A tryptophan lay among the nonpolar side chains of this largely helical binding site, in the company of a tyrosine, methionines and phenylalanines. The target was an HTH marR-type domain-containing protein, and the starting design was a 65-residue minibinder. Every structure here was predicted, and every binding outcome was computed from those models rather than measured.

Target: MEKYKSIDHQLRATWQTVAKMYNEQAVKHDSTMATAFVLLNIDKVKGTPSTALGPLMGMEPTSLSRILKNMEDKGAISREKNPEDGRSVIIKLTAYGKEMRAISKGHVIQFNDTVMHHVTEKDLEGFFKVTSAINKLIATKEIYKEISKKAV

Starting design: SKKIEELMFQSFIDGLEAAIGEKVNKEKVRKFFEERGIEPRMLFLYAYFLFKGKSAKRFVKFVEN

The two are predicted to dock like this:
Amino acid sequence: MEKYKSIDHQLRATWQTVAKMYNEQAVKHDSTMATAFVLLNIDKVKGTPSTALGPLMGMEPTSLSRILKNMEDKGAISREKNPEDGRSVIIKLTAYGKEMRAISKGHVIQFNDTVMHHVTEKDLEGFFKVTSAINKLIATKEIYKEISKKAV
Amino acid sequence: SKKIEELMFQSFIDGLEAAIGEKVNKEKVRKFFEERGIEPRMLFLYAYFLFKGKSAKRFVKFVEN
């Protein structure tokens, strides 16, 4: 039987390739995608309250706590009392943490820039138009809208 | 280009709305990212972690408050 392409198959297959590439890059720097995401959400100057990181990252407290402990053990972050609330904790980047953040930021930007340099602007616009249309049809519940109920 | 960056940002907003099933305040989300120096090319990580379960709702509630 001849295999045929579909929109959802293509989305899944390409994403799996991109995710594998990102994980391989993170491993080279003794890091993970989750660690990179924490680094991006910590304010470089003021730090970020630990209670704000969960919502910002969409993570459960236990998962976030585990990542933060590993980052602290590697010397990428420190914890300080919140000067405006002595009972809360501010997560700050160390000098090493700022270096890791710059590397992580660089990898994400480089993926996008490299792809953008190897395709046309028209094809990129088409890609975003299609993916936007998919998301909008899902959000408006048009994908499985029952047309037969209109006759009732 | 700035046209492509706006398409990236709009695609992210469309994904948030699809994930939560309701409209979001696009300009509040834009300001949130601009204040933190988060460029459209960096939104991949936000999409990856936020578009799971109830994570998108938590994010939007935090940003819009």

Binder helix 1 initially lay along the target's Glu121 to Ala139. Helix 3 met the target's Trp15, Tyr22, Met33, Phe37 and Leu40, while helices 2 and 4 touched around its Leu56. Each variant was built on, and compared with, the best design so far, called the working design.

## Variant 1: positions 7, 41 and 42

Tyrosine in place of Leu7, leucine in place of Arg41 and valine in place of Met42 were together predicted to be damaging. Tyr7 added contact with the target's Lys129. In binder helix 3, however, Leu41 lost arginine's hold on target Ile109 and Asp113, and Val42 reached only target Leu40. No swap could be blamed individually, and none was kept.

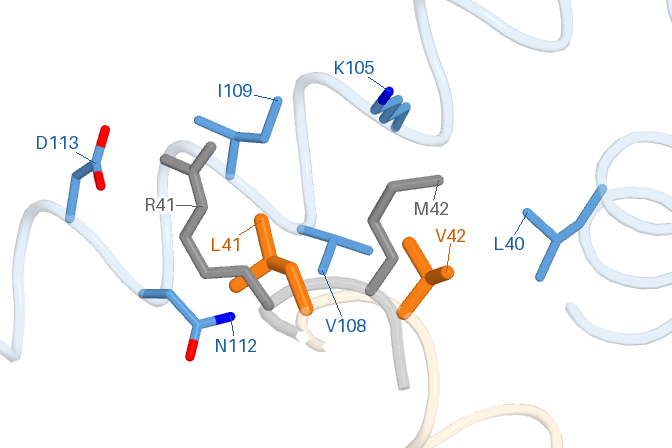
Leucine in place of Arg41 and valine in place of Met42 near target Leu40, Lys105, Ile109 and Asp113, with old side chains gray, new ones orange and target residues blue. Dashes in these pictures mark polar contacts in a single prediction; the description keeps to bonds found in a majority of the models.

## Variant 2: position 49

With leucine in place of Phe49, the binder was predicted to bind more weakly. The ring on helix 3 had spanned the target's Met33, Ala34, Phe37 and Met59, whereas leucine touched only Phe37. The smaller side chain probably left this broad nonpolar patch underfilled, and Phe49 stayed.

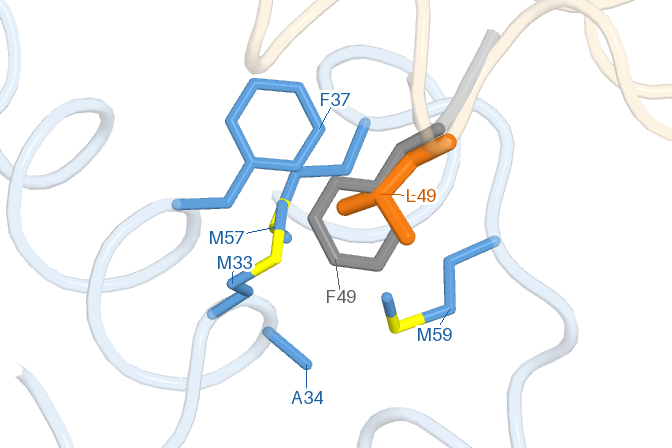
Leucine in place of Phe49, with target Met33, Ala34, Phe37 and Met59.

## Variant 3: position 8

Phenylalanine in place of Met8 was computed to be unfavorable. Both side chains rested against the target's Phe128 from helix 1, so the contacts did not explain the result. A rigid ring may have fitted less comfortably than flexible methionine, which was retained.

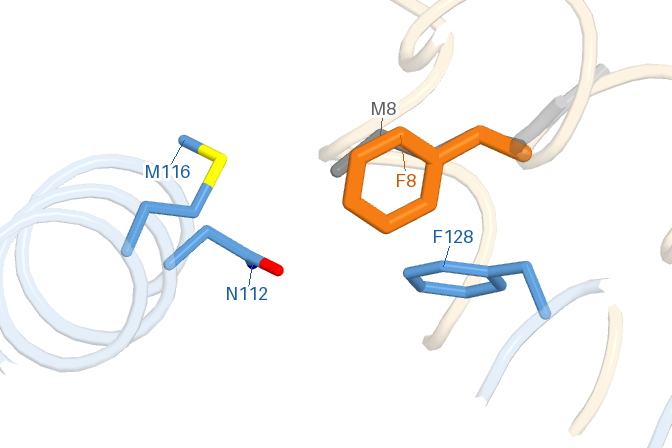
Phenylalanine in place of Met8, with target Met116 and Phe128.

## Variant 4: positions 8, 11 and 50

Predicted affinity decreased with phenylalanine in place of Met8, glutamine in place of Ser11 and methionine in place of Leu50. Ser11 had grazed the target's Phe128, Thr131 and Asn135, and Leu50 had lain against its Met57. The variant could not be placed reliably on the target, leaving its contacts unknown, and it was dropped.

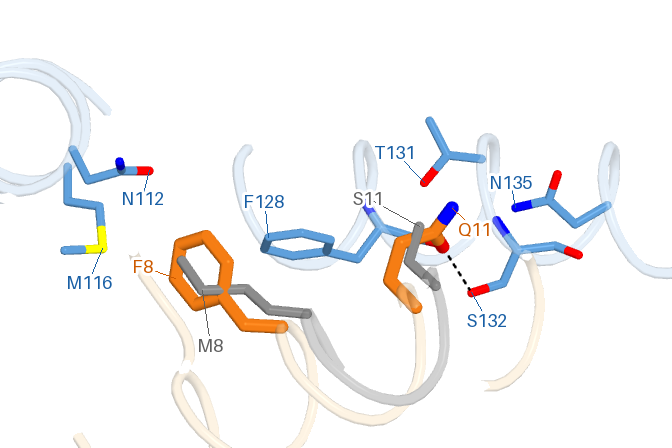
Glutamine in place of Ser11 and phenylalanine in place of Met8, near target Phe128, Thr131 and Asn135.

## Variant 5: position 41

Histidine in place of Arg41 was expected to enhance affinity, and this became the working design. Histidine still leaned on the target's Asn112 but gave up the salt bridge to Asp113, so that charge pair was evidently dispensable. Nearby, binder Ile38, Glu39 and Met42 gained contacts with target Leu40, Lys105 and Val108, respectively. The compact ring may have let the start of helix 3 settle better.

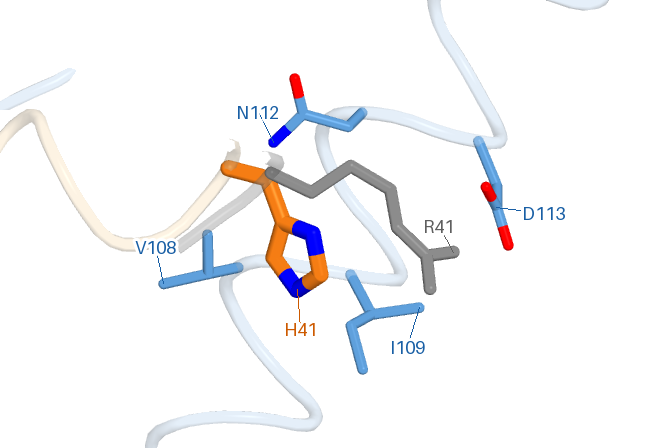
Histidine in place of Arg41, with target Ile109, Asn112 and Asp113.

## Variant 6: position 45

Asparagine in place of Leu45 was predicted to be severely damaging. Leucine had pressed against the target's Phe37, while asparagine only brushed that ring and the surrounding Trp15, Tyr22, Met33 and Val108. Burying an amide among such greasy groups probably cost it hydrogen bonds to water with little in return. Leu45 remained.

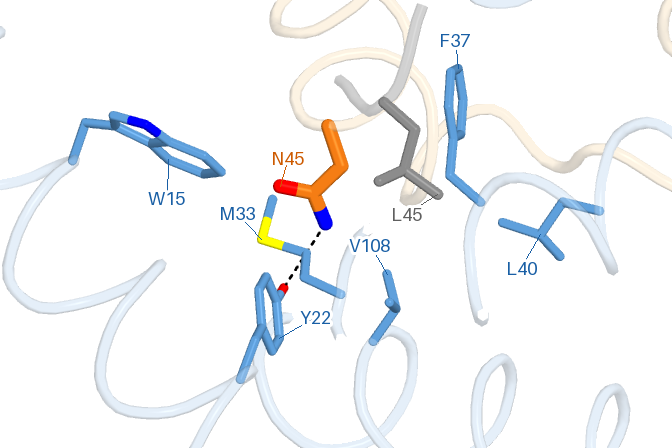
Asparagine in place of Leu45, among target Trp15, Tyr22, Met33, Phe37 and Val108.

## Variant 7: position 42

The binder was predicted to bind more weakly with asparagine in place of Met42. Methionine had stretched across the target's Leu40, Lys105 and Val108, but the shorter, polar residue kept only Leu40. The salt bridge from binder Glu39 to target Lys105 also disappeared. Lost nonpolar reach was a likely cause, and the swap was discarded.

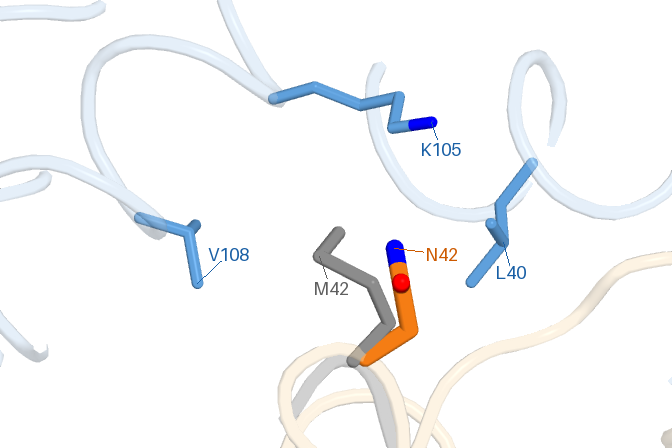
Asparagine in place of Met42, with target Leu40, Lys105 and Val108.

## Variant 8: positions 39, 52 and 55

Alanine in place of Glu39, isoleucine in place of Lys52 and methionine in place of Ser55 were expected to reduce affinity sharply. Glu39 had paired with the target's Lys105 and Ser55 had touched its Gly58, while Lys52 had no lasting partner. No trustworthy binding arrangement emerged to explain the drop, and the working design stood.

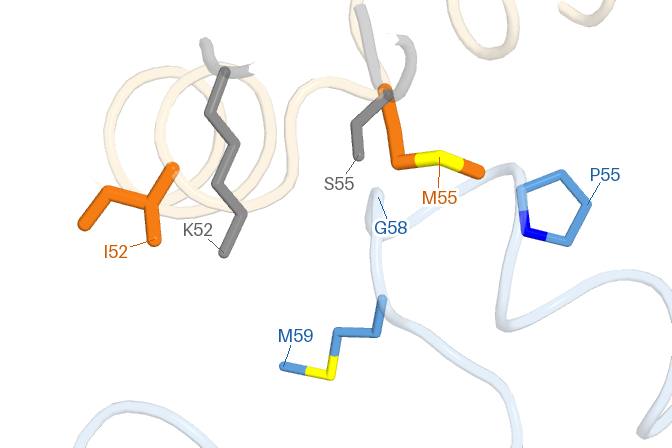
Methionine in place of Ser55 and isoleucine in place of Lys52, near target Pro55, Gly58 and Met59.

## Variant 9: position 42

Threonine in place of Met42 was computed to be unfavorable. It scarcely reached the target's Leu40 and no longer met Lys105 or Val108. Like valine and asparagine, it appeared too short to cover that surface, so methionine stayed.

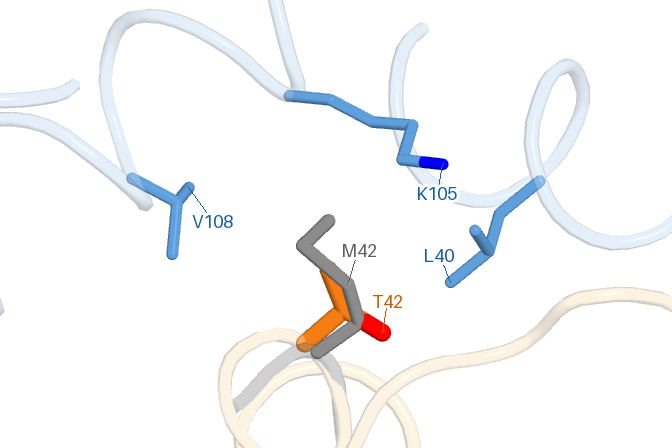
Threonine in place of Met42, with target Leu40, Lys105 and Val108.

## Variant 10: position 39

Predicted affinity increased with proline in place of Glu39, and the swap was carried forward. In the loop before helix 3, proline traded a salt bridge with the target's Lys105 for packing against that same residue. Farther off, binder Ile4 and Met8 picked up target Met116. Proline restricts the backbone and may have steadied the loop in a shape suited to binding.

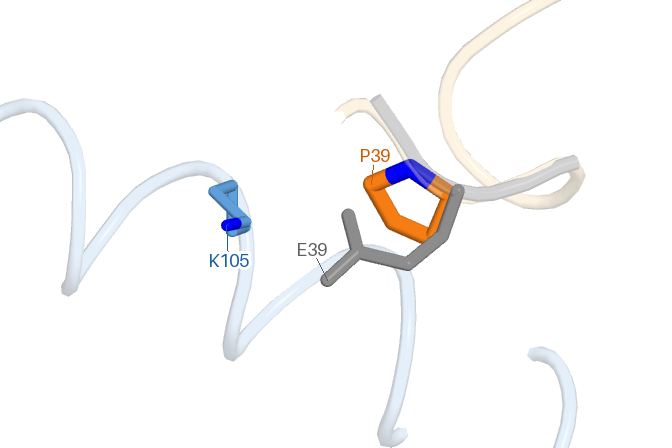
Proline in place of Glu39, beside target Lys105.

## Variant 11: positions 32, 50 and 55

Valine in place of Phe32, serine in place of Leu50 and valine in place of Ser55 were predicted to be strongly damaging. Val32 lost the ring's contact with the target's Leu56, Ser50 exchanged packing on target Met57 for a hydrogen bond to its backbone, and Val55 sat against target Gly58. Reduced nonpolar cover plausibly outweighed the additions, although the swaps were not separated. All were rejected.

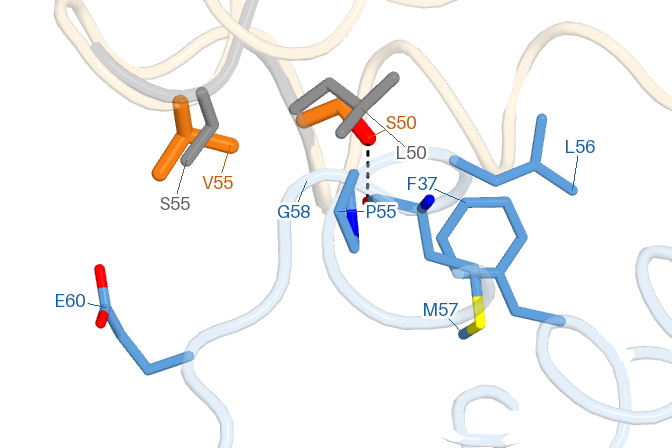
Serine in place of Leu50 and valine in place of Ser55, near target Leu56, Met57 and Gly58.

## Variant 12: positions 4, 18 and 55

A variant with tyrosine in place of Ile4, threonine in place of Ala18 and threonine in place of Ser55 was predicted to bind more weakly. Tyr4 left the target's Met116 for Glu125 and Phe128, keeping Leu124. Thr18 held target Ile138 but lost Asn135 and Ala139, and Thr55 met target Gly58. Either helix 1 swap could have disturbed the fit, and the working design was unchanged.

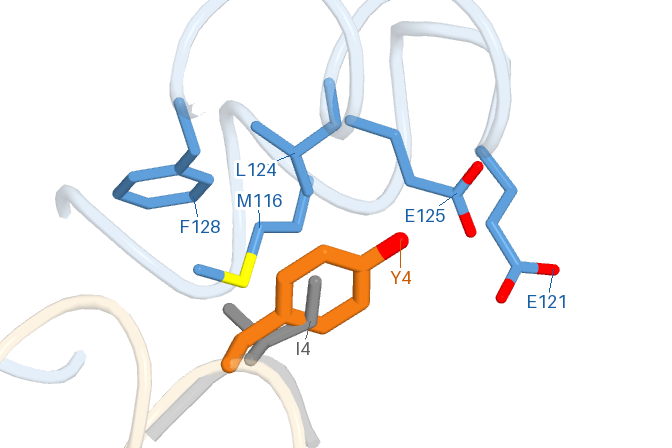
Tyrosine in place of Ile4, with target Met116, Leu124, Glu125 and Phe128.

## Variant 13: positions 1, 7 and 20

Lysine in place of Ser1, tryptophan in place of Leu7 and threonine in place of Ile20 were together predicted to be advantageous, and all entered the working design. Trp7 kept leucine's contacts with the target's Glu125 and Phe128 and extended to Leu124, while binder Lys3 switched its salt bridge from target Glu125 to Glu121. Neither Lys1 nor Thr20 touched the target consistently. The broad indole ring was a plausible contributor, but it was never tested alone.

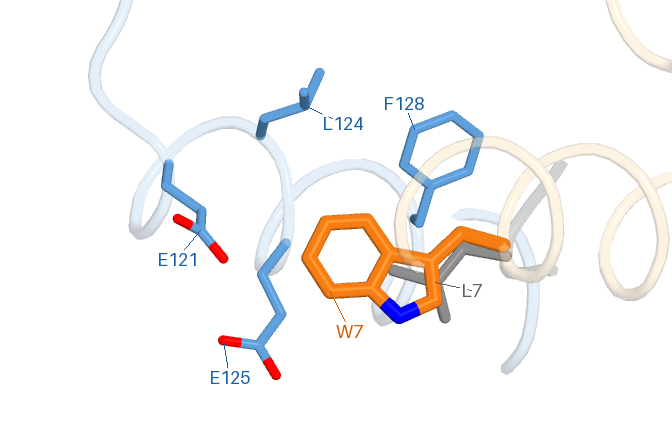
Tryptophan in place of Leu7, with target Leu124, Glu125 and Phe128.

## Variant 14: position 25

Aspartate in place of Asn25 was predicted to be tolerated, with essentially no change. This binder loop position made no steady contact in either form, which probably explained why the added charge mattered little. Asn25 was kept.

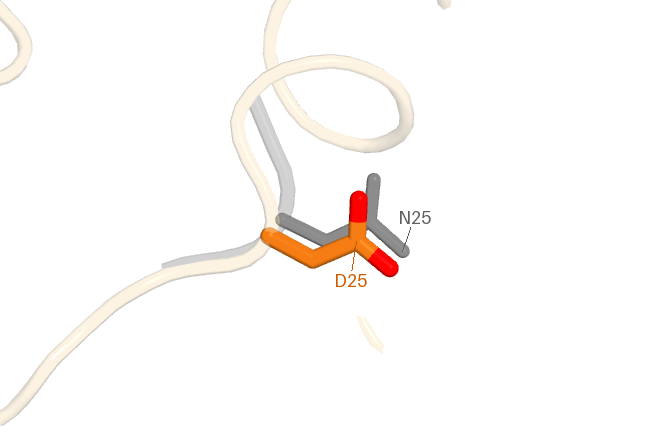
Aspartate in place of Asn25, with no target residue close enough to be drawn.

## Variant 15: position 50

Tyrosine in place of Leu50 was expected to reduce affinity. It retained the target's Met57, added Leu56 and Gly58, and hydrogen-bonded to the Leu56 backbone. Yet binder Phe59 lost target Leu56, and binder Leu45 lost target Ala36. The larger ring may have gained its contacts at its neighbors' expense, and leucine remained.

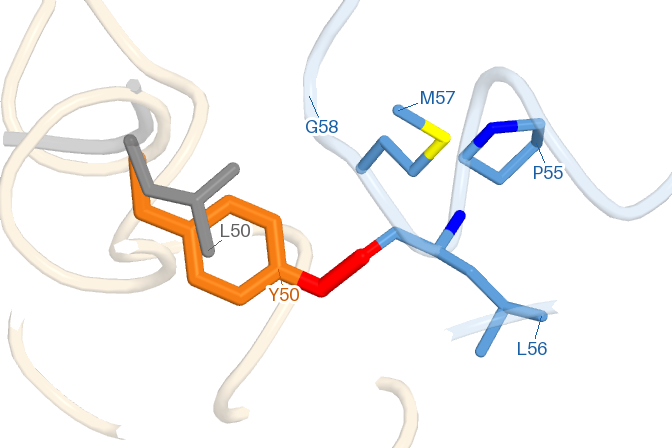
Tyrosine in place of Leu50, with target Leu56, Met57 and Gly58.

## Variant 16: position 59

With glutamate in place of Phe59, predicted affinity decreased. The helix 4 position still touched the target's Leu56, but a carboxylate was presumably a poorer partner for leucine than an aromatic ring. The swap was not adopted.

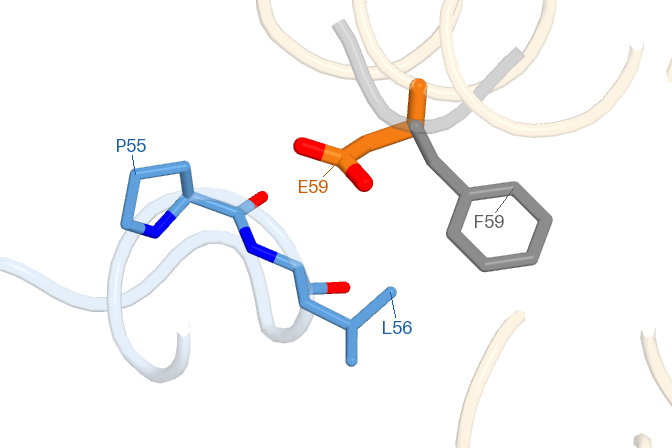
Glutamate in place of Phe59, with target Pro55 and Leu56.

## Variant 17: position 18

Glycine in place of Ala18 was computed to be unfavorable. Alanine's methyl group had nestled against the target's Asn135 and Ile138, whereas glycine only skimmed Asn135 and Ala139. Glycine probably left a gap and may also have loosened helix 1, so alanine stayed.

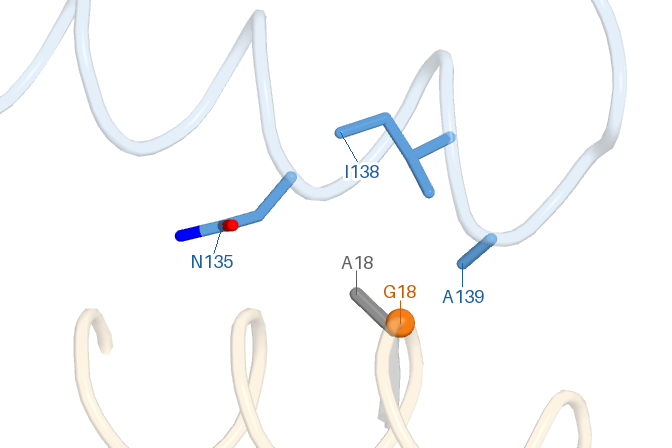
Glycine in place of Ala18, with target Asn135, Ile138 and Ala139.

## Variant 18: position 18

Tyrosine in place of Ala18 was predicted to bind far more weakly and was discarded. The ring met the target's Ile138 and Ala139 but lost Asn135. Along helix 1, Ser11 came away from target Phe128 and Asp14 lost its hydrogen bond to target Ser132, suggesting that the extra bulk displaced the helix.

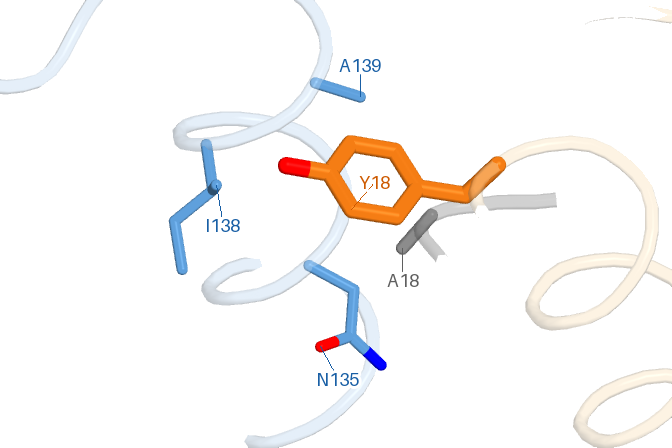
Tyrosine in place of Ala18, with target Asn135, Ile138 and Ala139.

## The resulting design

Variant 13 was the best overall, carrying Lys1, Trp7, Thr20, Pro39 and His41. It was predicted to bind far more tightly than the starting design, with a confidently modelled interface.

Final design: KKKIEEWMFQSFIDGLEAATGEKVNKEKVRKFFEERGIPPHMLFLYAYFLFKGKSAKRFVKFVEN

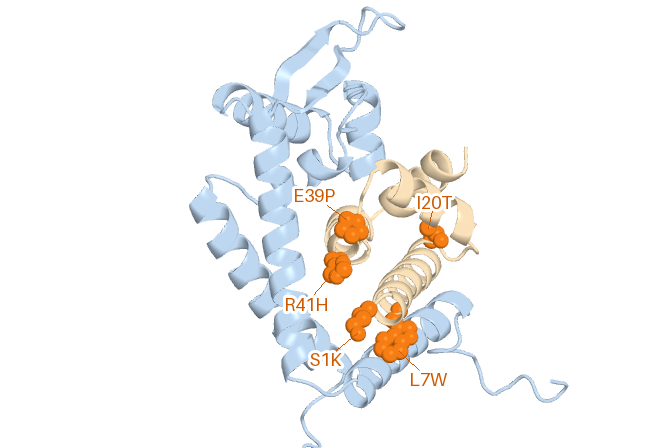
The final complex, with the target pale blue, the binder pale orange and side chains that differ from the start as orange spheres.

## What the target wanted

The predictions favored a nonpolar face on binder helix 3: long methionine at 42 across target Leu40, Lys105 and Val108, leucine at 45 and a ring at 49 against target Phe37, and leucine at 50 on target Met57. Binder Phe44, Tyr46 and Tyr48 completed this face but were never varied. At its start, proline at 39 and histidine at 41 were preferred to the original salt-bridging residues.

On helix 1, the models favored methionine at 8 beside target Phe128 and small alanine at 18 against target Asn135 and Ile138, with tryptophan at 7 supported only in combination. On helix 4, they preferred phenylalanine at 59 against target Leu56.

The choices to avoid, according to these predictions, were polar groups at 45 or 59, shorter side chains at 42 or 49, extra bulk at 8, 18 or 50, and glycine at 18.